Designing a Minibinder for a DUF4377 Protein

A leucine just before the end of the target chain is the landmark of this binding site, and side chains from two binder helices gather around it. The target is a DUF4377 domain-containing protein from Bacteroidota, and the binder is a helical chain of 72 residues. All structures and binding outcomes here are computational estimates, and none has been measured.

Target sequence: MRKYLFSALLLALVAVVSCNKDKNLVKATVVDTGDLASGGCGYLLKLEGEDKPVRPSNLPTAYMHEGFKVKVKFDRDGGGEVCSIYPKYDFIEIIQLTIIKPDLD

Starting binder: SLSEREKEEILEELEELLEEARRQGNPDAAQMAQAFIDQVEERDDDEDDEEFYRSVRKRRRWLYRNYLKKPQ

That leucine is Leu104, in a tail that includes Pro102 and ends at Asp105. The binder also covers a neighboring patch formed by the target's Thr61, Ala62, Tyr63, His65 and Phe68. Each mutant is made from the current lead, the best design so far, and compared with it. Mutations always refer to the binder.

1. Problem: In the binder's second helix, Met32 touches the target's Ala62, Tyr63 and Phe68, while Phe36 touches Pro102 and Leu104. What do M32I and F36M do together? Solution: The pair is predicted to boost binding, and this mutant becomes the current lead. Both new side chains keep the same partners. The binder's Gln39 gains contact with the target's Lys101, while its Tyr67 no longer rests against Ala62. Branched isoleucine and flexible methionine may fit these nonpolar surfaces more closely, but neither can be credited alone.

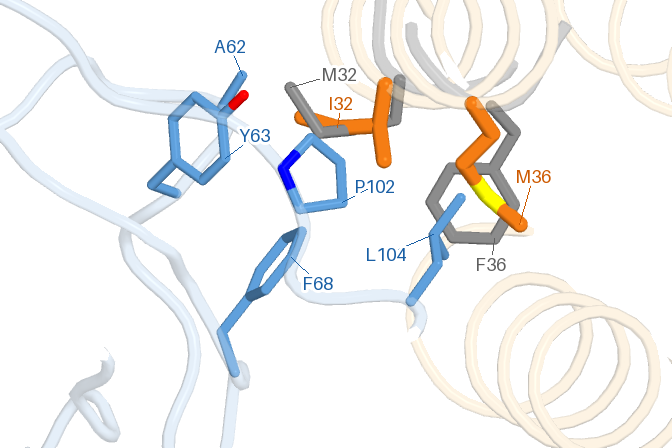
M32I and F36M beside the target's Ala62, Tyr63, Phe68, Pro102 and Leu104, with old side chains gray, new ones orange and target residues blue. Here and below, any dashes link polar atoms that lie close in one sampled model; the description keeps to bonds found in a majority of the models.

2. Problem: Tyr67, in the binder's third helix, hydrogen-bonds to the backbone of the target's Ala62 and lies against His65 and Phe68. How does Y67K fare? Solution: Predicted affinity falls sharply, and the binder has no reliable placement on the target. A charged amine probably suits this partly aromatic patch poorly.

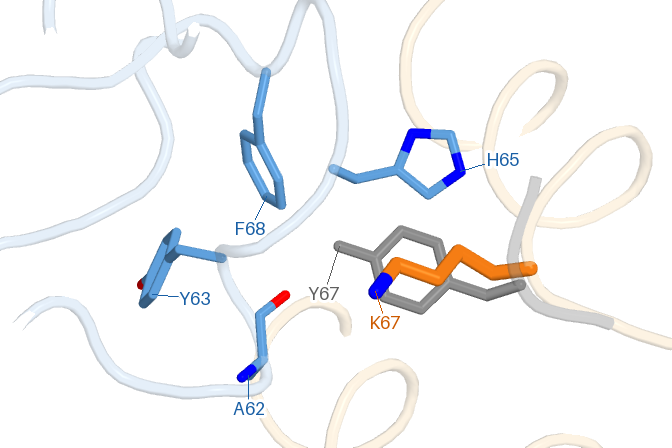
Y67K with the target's Ala62, Tyr63, His65 and Phe68.

3. Problem: Arg59, in the binder's third helix, touches the target's Leu104 and Lys69, bringing two positive charges close together. What follows from R59H? Solution: Predicted affinity stays about level, and the current lead is retained. Histidine keeps the Leu104 contact but leaves Lys69. Relief from repulsion may offset the lost packing, or neither may matter much.

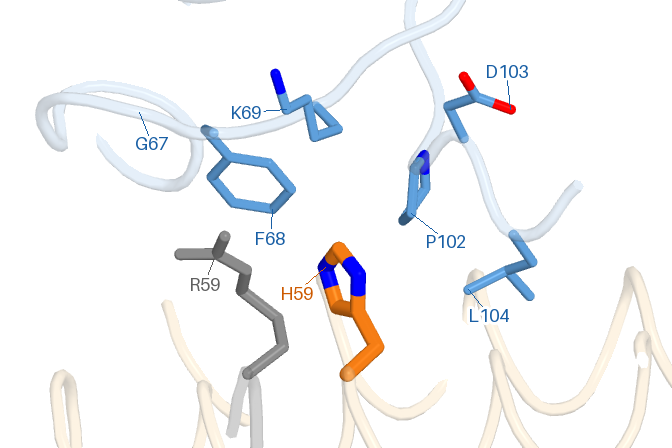
R59H with the target's Lys69, Asp103 and Leu104.

4. Problem: Phe52, also in the binder's third helix, sets its ring against the target's Leu104. What is the effect of F52K? Solution: The mutation is expected to hurt badly, leaving no convincing model of the complex. Lysine could in principle pair with the target's nearby Asp105, but losing a broad nonpolar cover for Leu104 seems to count for more.

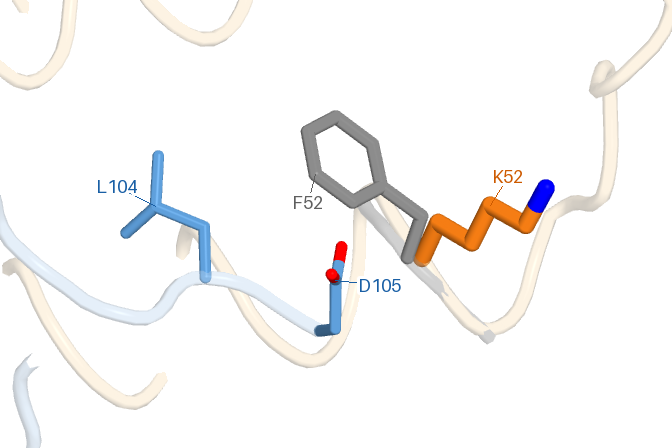
F52K with the target's Leu104 and Asp105.

5. Problem: Leu68 sits in the loop after the binder's third helix and makes no lasting contact with the target. What happens with L68V? Solution: The mutant underperforms in silico by a wide margin. Valine makes no steady contact either, but the binder's adjacent Tyr67 loses touch with the target's Phe68. The shorter, branched side chain may unsettle the end of the helix, though the contacts hardly explain so large a drop.

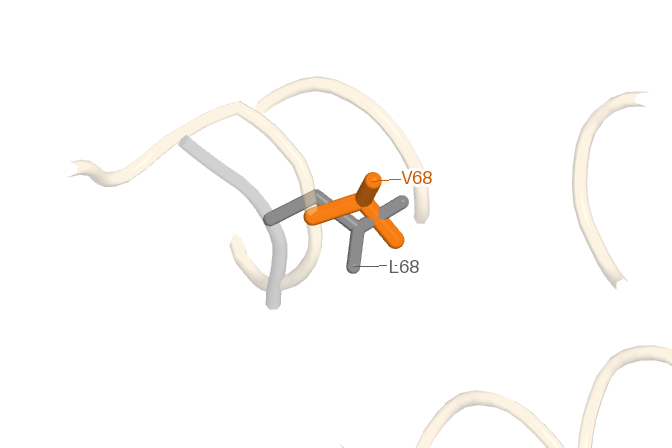
L68V, with no target residue close enough to be drawn.

6. Problem: Ala35, in the binder's second helix, meets the target's Pro102 with its methyl group. How does A35L compare? Solution: It is expected to reduce affinity greatly, and the binding arrangement becomes uncertain. Leucine is nonpolar like the proline ring, but there is probably too little room for it where the helix approaches the target.

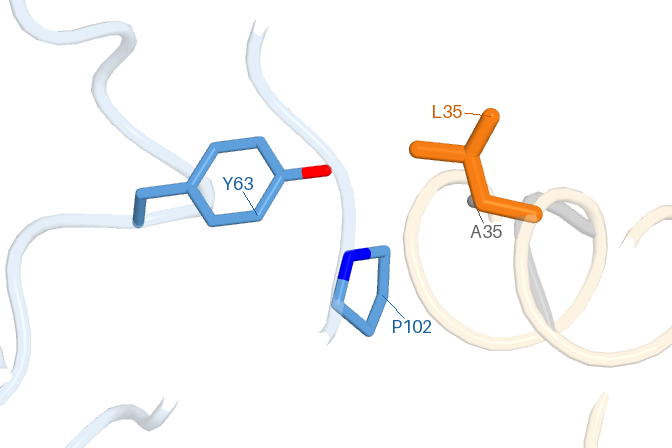
A35L with the target's Tyr63 and Pro102.

7. Problem: Ser55, in the binder's third helix, hydrogen-bonds to the backbone of the target's Leu104. What does S55E do? Solution: It is predicted to diminish binding. Glutamate touches Leu104 without making that hydrogen bond, and the binder's Tyr67 loses contact with the target's Phe68. A long side chain probably cannot reproduce serine's short reach to the backbone, and the acidic end of the target may also repel glutamate.

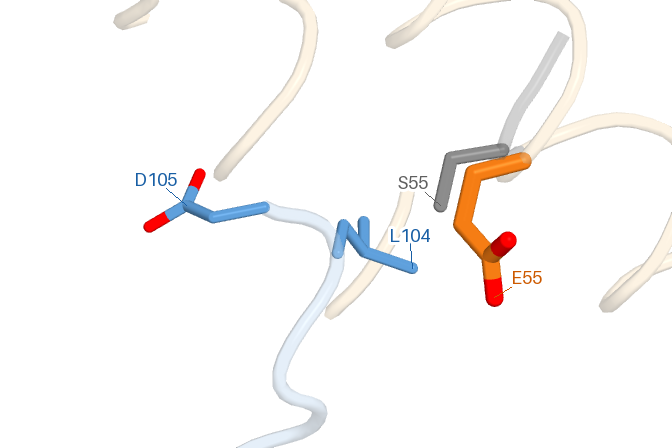
S55E with the target's Leu104 and Asp105.

8. Problem: In the binder's third helix, Val56 touches the target's Leu104, while Asn66 touches His65 and shares a backbone hydrogen bond with it. What comes of combining V56P and N66H? Solution: Predicted affinity drops steeply, and no dependable pose emerges. Proline lacks the amide hydrogen needed in mid-helix, so it may distort the surface facing Leu104. The histidine could also contribute, since the two mutations are not separated.

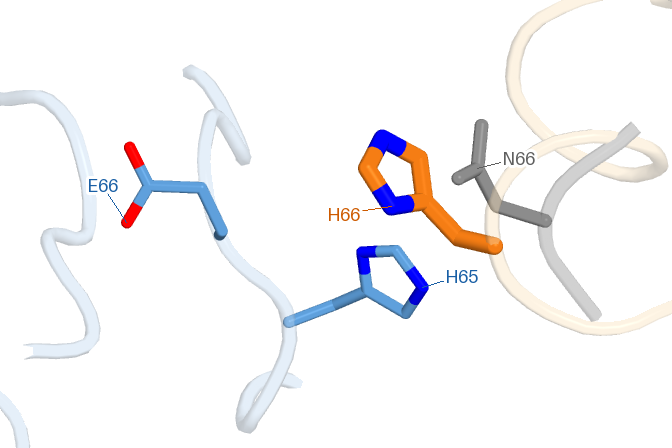
N66H, one mutation of the pair, with the target's His65 and Glu66.

9. Problem: The binder's Ser55, hydrogen-bonded to the backbone of the target's Leu104, also lies near the acidic Asp105. What about S55R? Solution: This mutation is expected to hurt, so serine stays. Arginine touches Asp105 and hydrogen-bonds to its backbone, but gives up the bond to Leu104. Long side chains of either charge lose that bond, which suggests that size and geometry matter more here than charge.

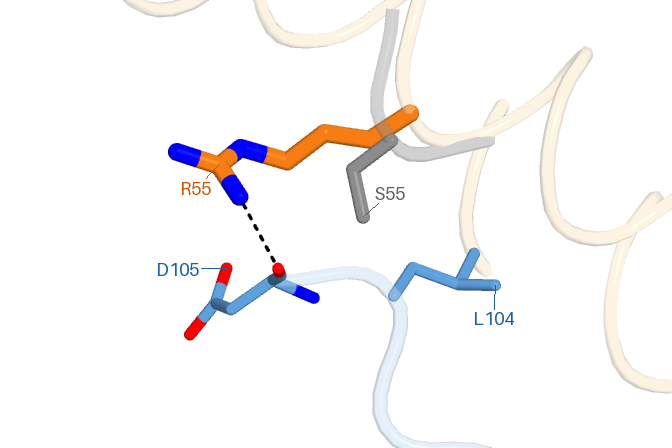
S55R with the target's Leu104 and Asp105.

10. Problem: A35G removes the binder methyl group that rests on the target's Pro102. How does this affect the design? Solution: The mutant falls far behind the current lead in silico, with no trustworthy docking. Glycine may leave a gap and loosen the helix. Taken with the leucine result, this points to a space closely matched to alanine.

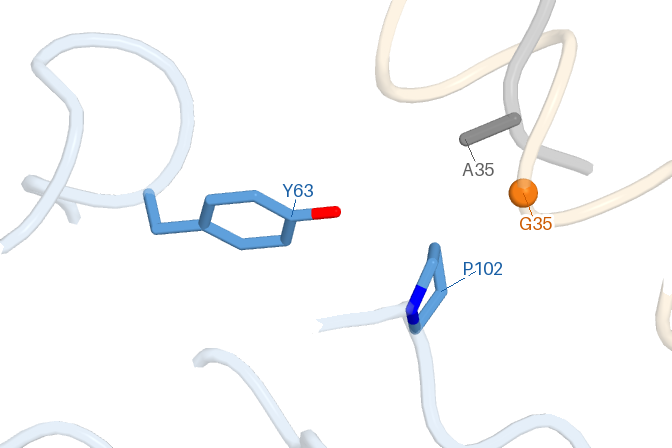
A35G with the target's Tyr63 and Pro102.

11. Problem: The binder's Phe52 covers the target's Leu104, and its Asn66 touches and hydrogen-bonds to His65. What do F52K and N66R do in combination? Solution: They are predicted to diminish binding severely, and the complex cannot be modelled with confidence. F52K alone has a similar effect, so losing the ring may be explanation enough. Arginine brings no rescue, and its own effect remains unknown.

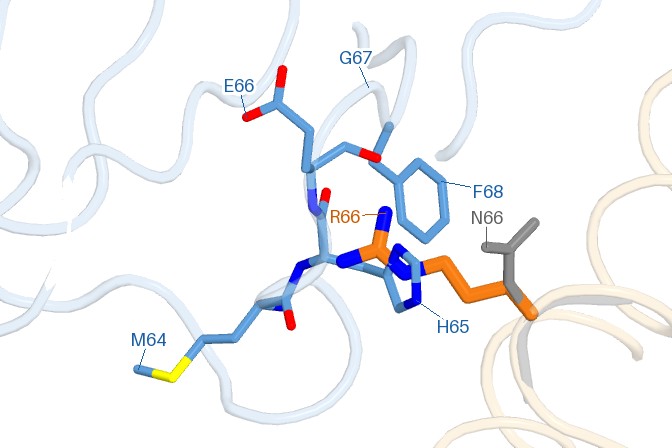
N66R, one mutation of the pair, with the target's His65, Glu66 and Phe68.

12. Problem: The ring of the binder's Phe52 lies against the target's Leu104, next to Asp105. How does F52W fare? Solution: It is expected to enhance affinity, and this mutant becomes the current lead, carrying M32I and F36M with it. Tryptophan keeps the Leu104 contact and adds a hydrogen bond to Asp105. Its indole offers both a broad nonpolar face and an NH donor, which probably lets it serve both target residues as lysine cannot.

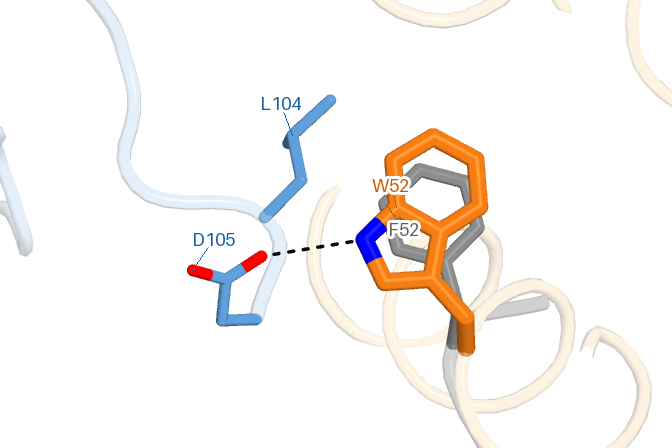
F52W with the target's Leu104 and Asp105.

13. Problem: Glu42, in the binder's second helix, has no persistent partner on the target. What is the result of E42K? Solution: Predicted affinity falls a long way, and the binder's position becomes doubtful. Direct contacts do not explain this. The glutamate may provide longer-range attraction to target lysines such as Lys21 and Lys101, or help stabilize the binder itself.

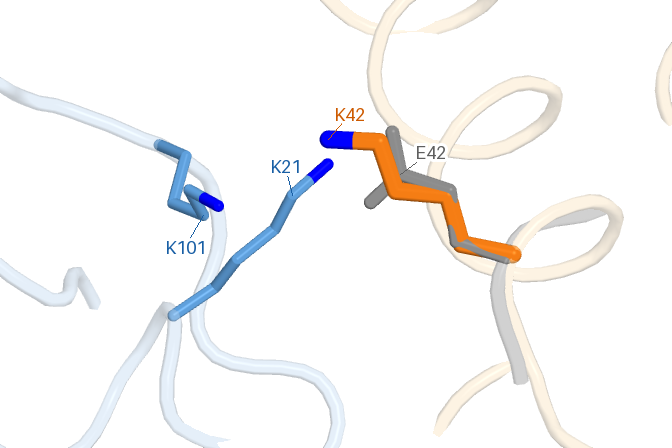
E42K with the target's Lys21 and Lys101.

14. Problem: The binder's Tyr67 hydrogen-bonds to the backbone of the target's Ala62 and touches His65 and Phe68. What does Y67L change? Solution: Predicted binding is essentially unchanged, and the current lead keeps its tyrosine. Leucine retains only the His65 contact. Elsewhere, the binder's Arg59 gains a hydrogen bond to the backbone of the target's Asp103, and its charge is no longer close to Lys69. These shifts may compensate, but the contrast with lysine suggests that an uncharged, hydrophobic side chain matters more than the tyrosine's hydrogen bond.

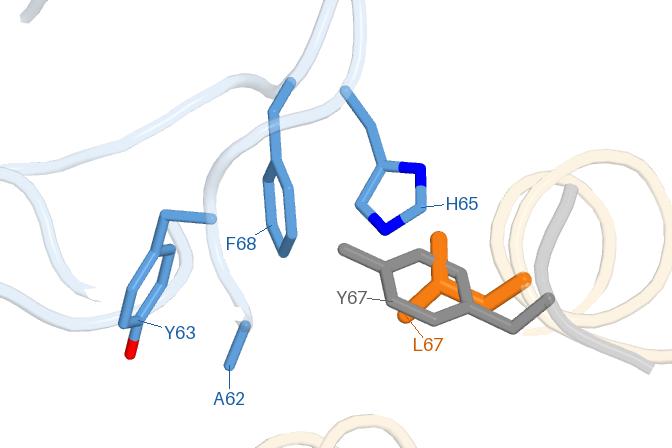
Y67L with the target's Ala62, Tyr63, His65 and Phe68.

15. Problem: Asp28, in the binder's second helix, sits against the target's Thr61 and Ala62. What follows from D28Y? Solution: The mutation is expected to reduce affinity drastically, with no well-defined complex. The large ring may crowd the target's helix. Aspartate also tends to stabilize the start of a helix, where this one sits, so the binder's own structure may suffer.

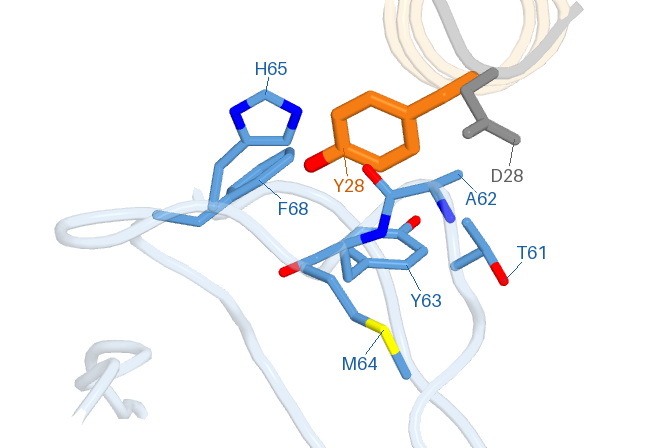
D28Y with the target's Thr61, Ala62 and Tyr63.

16. Problem: E42L puts a neutral side chain in place of the binder's Glu42, which has no steady target contact. How does it compare? Solution: It underperforms heavily in silico and yields no credible pose. Removing the charge is costly, as is reversing it, so the acidic group itself seems useful. The contacts still do not show why.

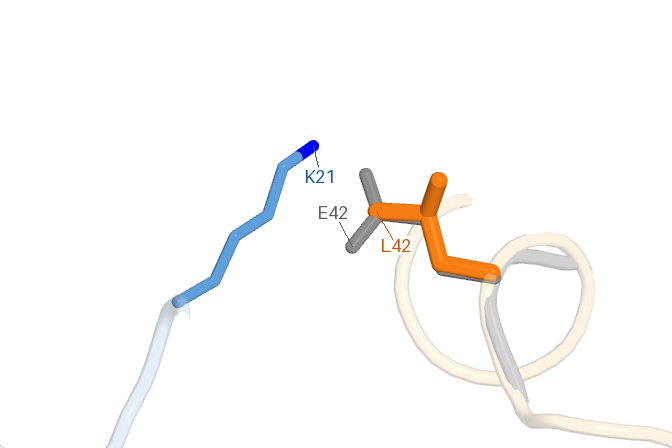
E42L with the target's Lys21.

17. Problem: Gln39, in the binder's second helix, hydrogen-bonds to the backbone of the target's Pro102 and touches Lys101 and Leu104. What does Q39W do? Solution: It is expected to hurt greatly, and the binder finds no secure placement. A rigid indole probably cannot fit along the target's tail and reach the backbone as the slender glutamine does.

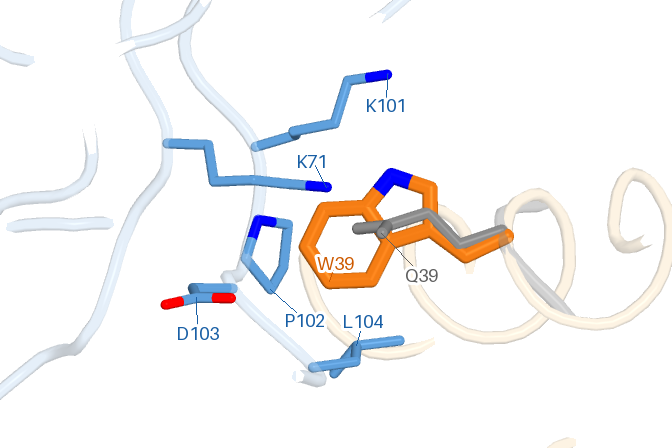
Q39W with the target's Lys101, Pro102 and Leu104.

The best design overall is mutant 12, which carries M32I, F36M and F52W. It far outperforms the starting binder in silico, and its interface is predicted with confidence.

Final binder: SLSEREKEEILEELEELLEEARRQGNPDAAQIAQAMIDQVEERDDDEDDEEWYRSVRKRRRWLYRNYLKKPQ

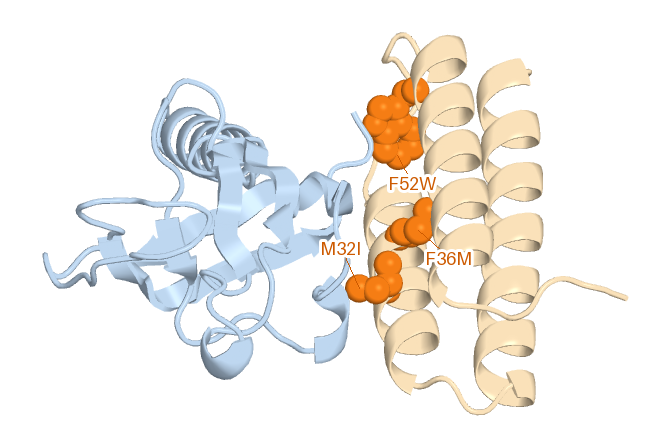
The final complex, with the target pale blue, the binder pale orange and the side chains that differ from the start shown as orange spheres.

The predictions favor a binder that surrounds the target's Leu104 with nonpolar surface and hydrogen-bonds to the tail around it. The binder's Met36, Trp52 and Val56 supply that surface, and tryptophan, which also bonds to Asp105, is the best residue tried at position 52. Gln39 and Ser55 supply polar groups that reach the target's backbone, while alanine at 35 appears to be the size that fits against Pro102. Position 59 accepts arginine or histidine.

On the neighboring patch, the favored design uses nonpolar Ile32 against the target's Ala62, Tyr63 and Phe68, and compact Asp28 against Thr61 and Ala62. Its Trp62 also touches Phe68, though that position is untested, and position 67 takes tyrosine or leucine beside His65.

The predictions argue against lysine at binder positions 52 and 67, bulky rings at 28 and 39, leucine or glycine at 35, and long charged side chains at 55. Proline at 56 is suspect, although it appears only in a pair. They also favor keeping the binder's Glu42 and Leu68, whose replacement is costly even though neither steadily touches the target.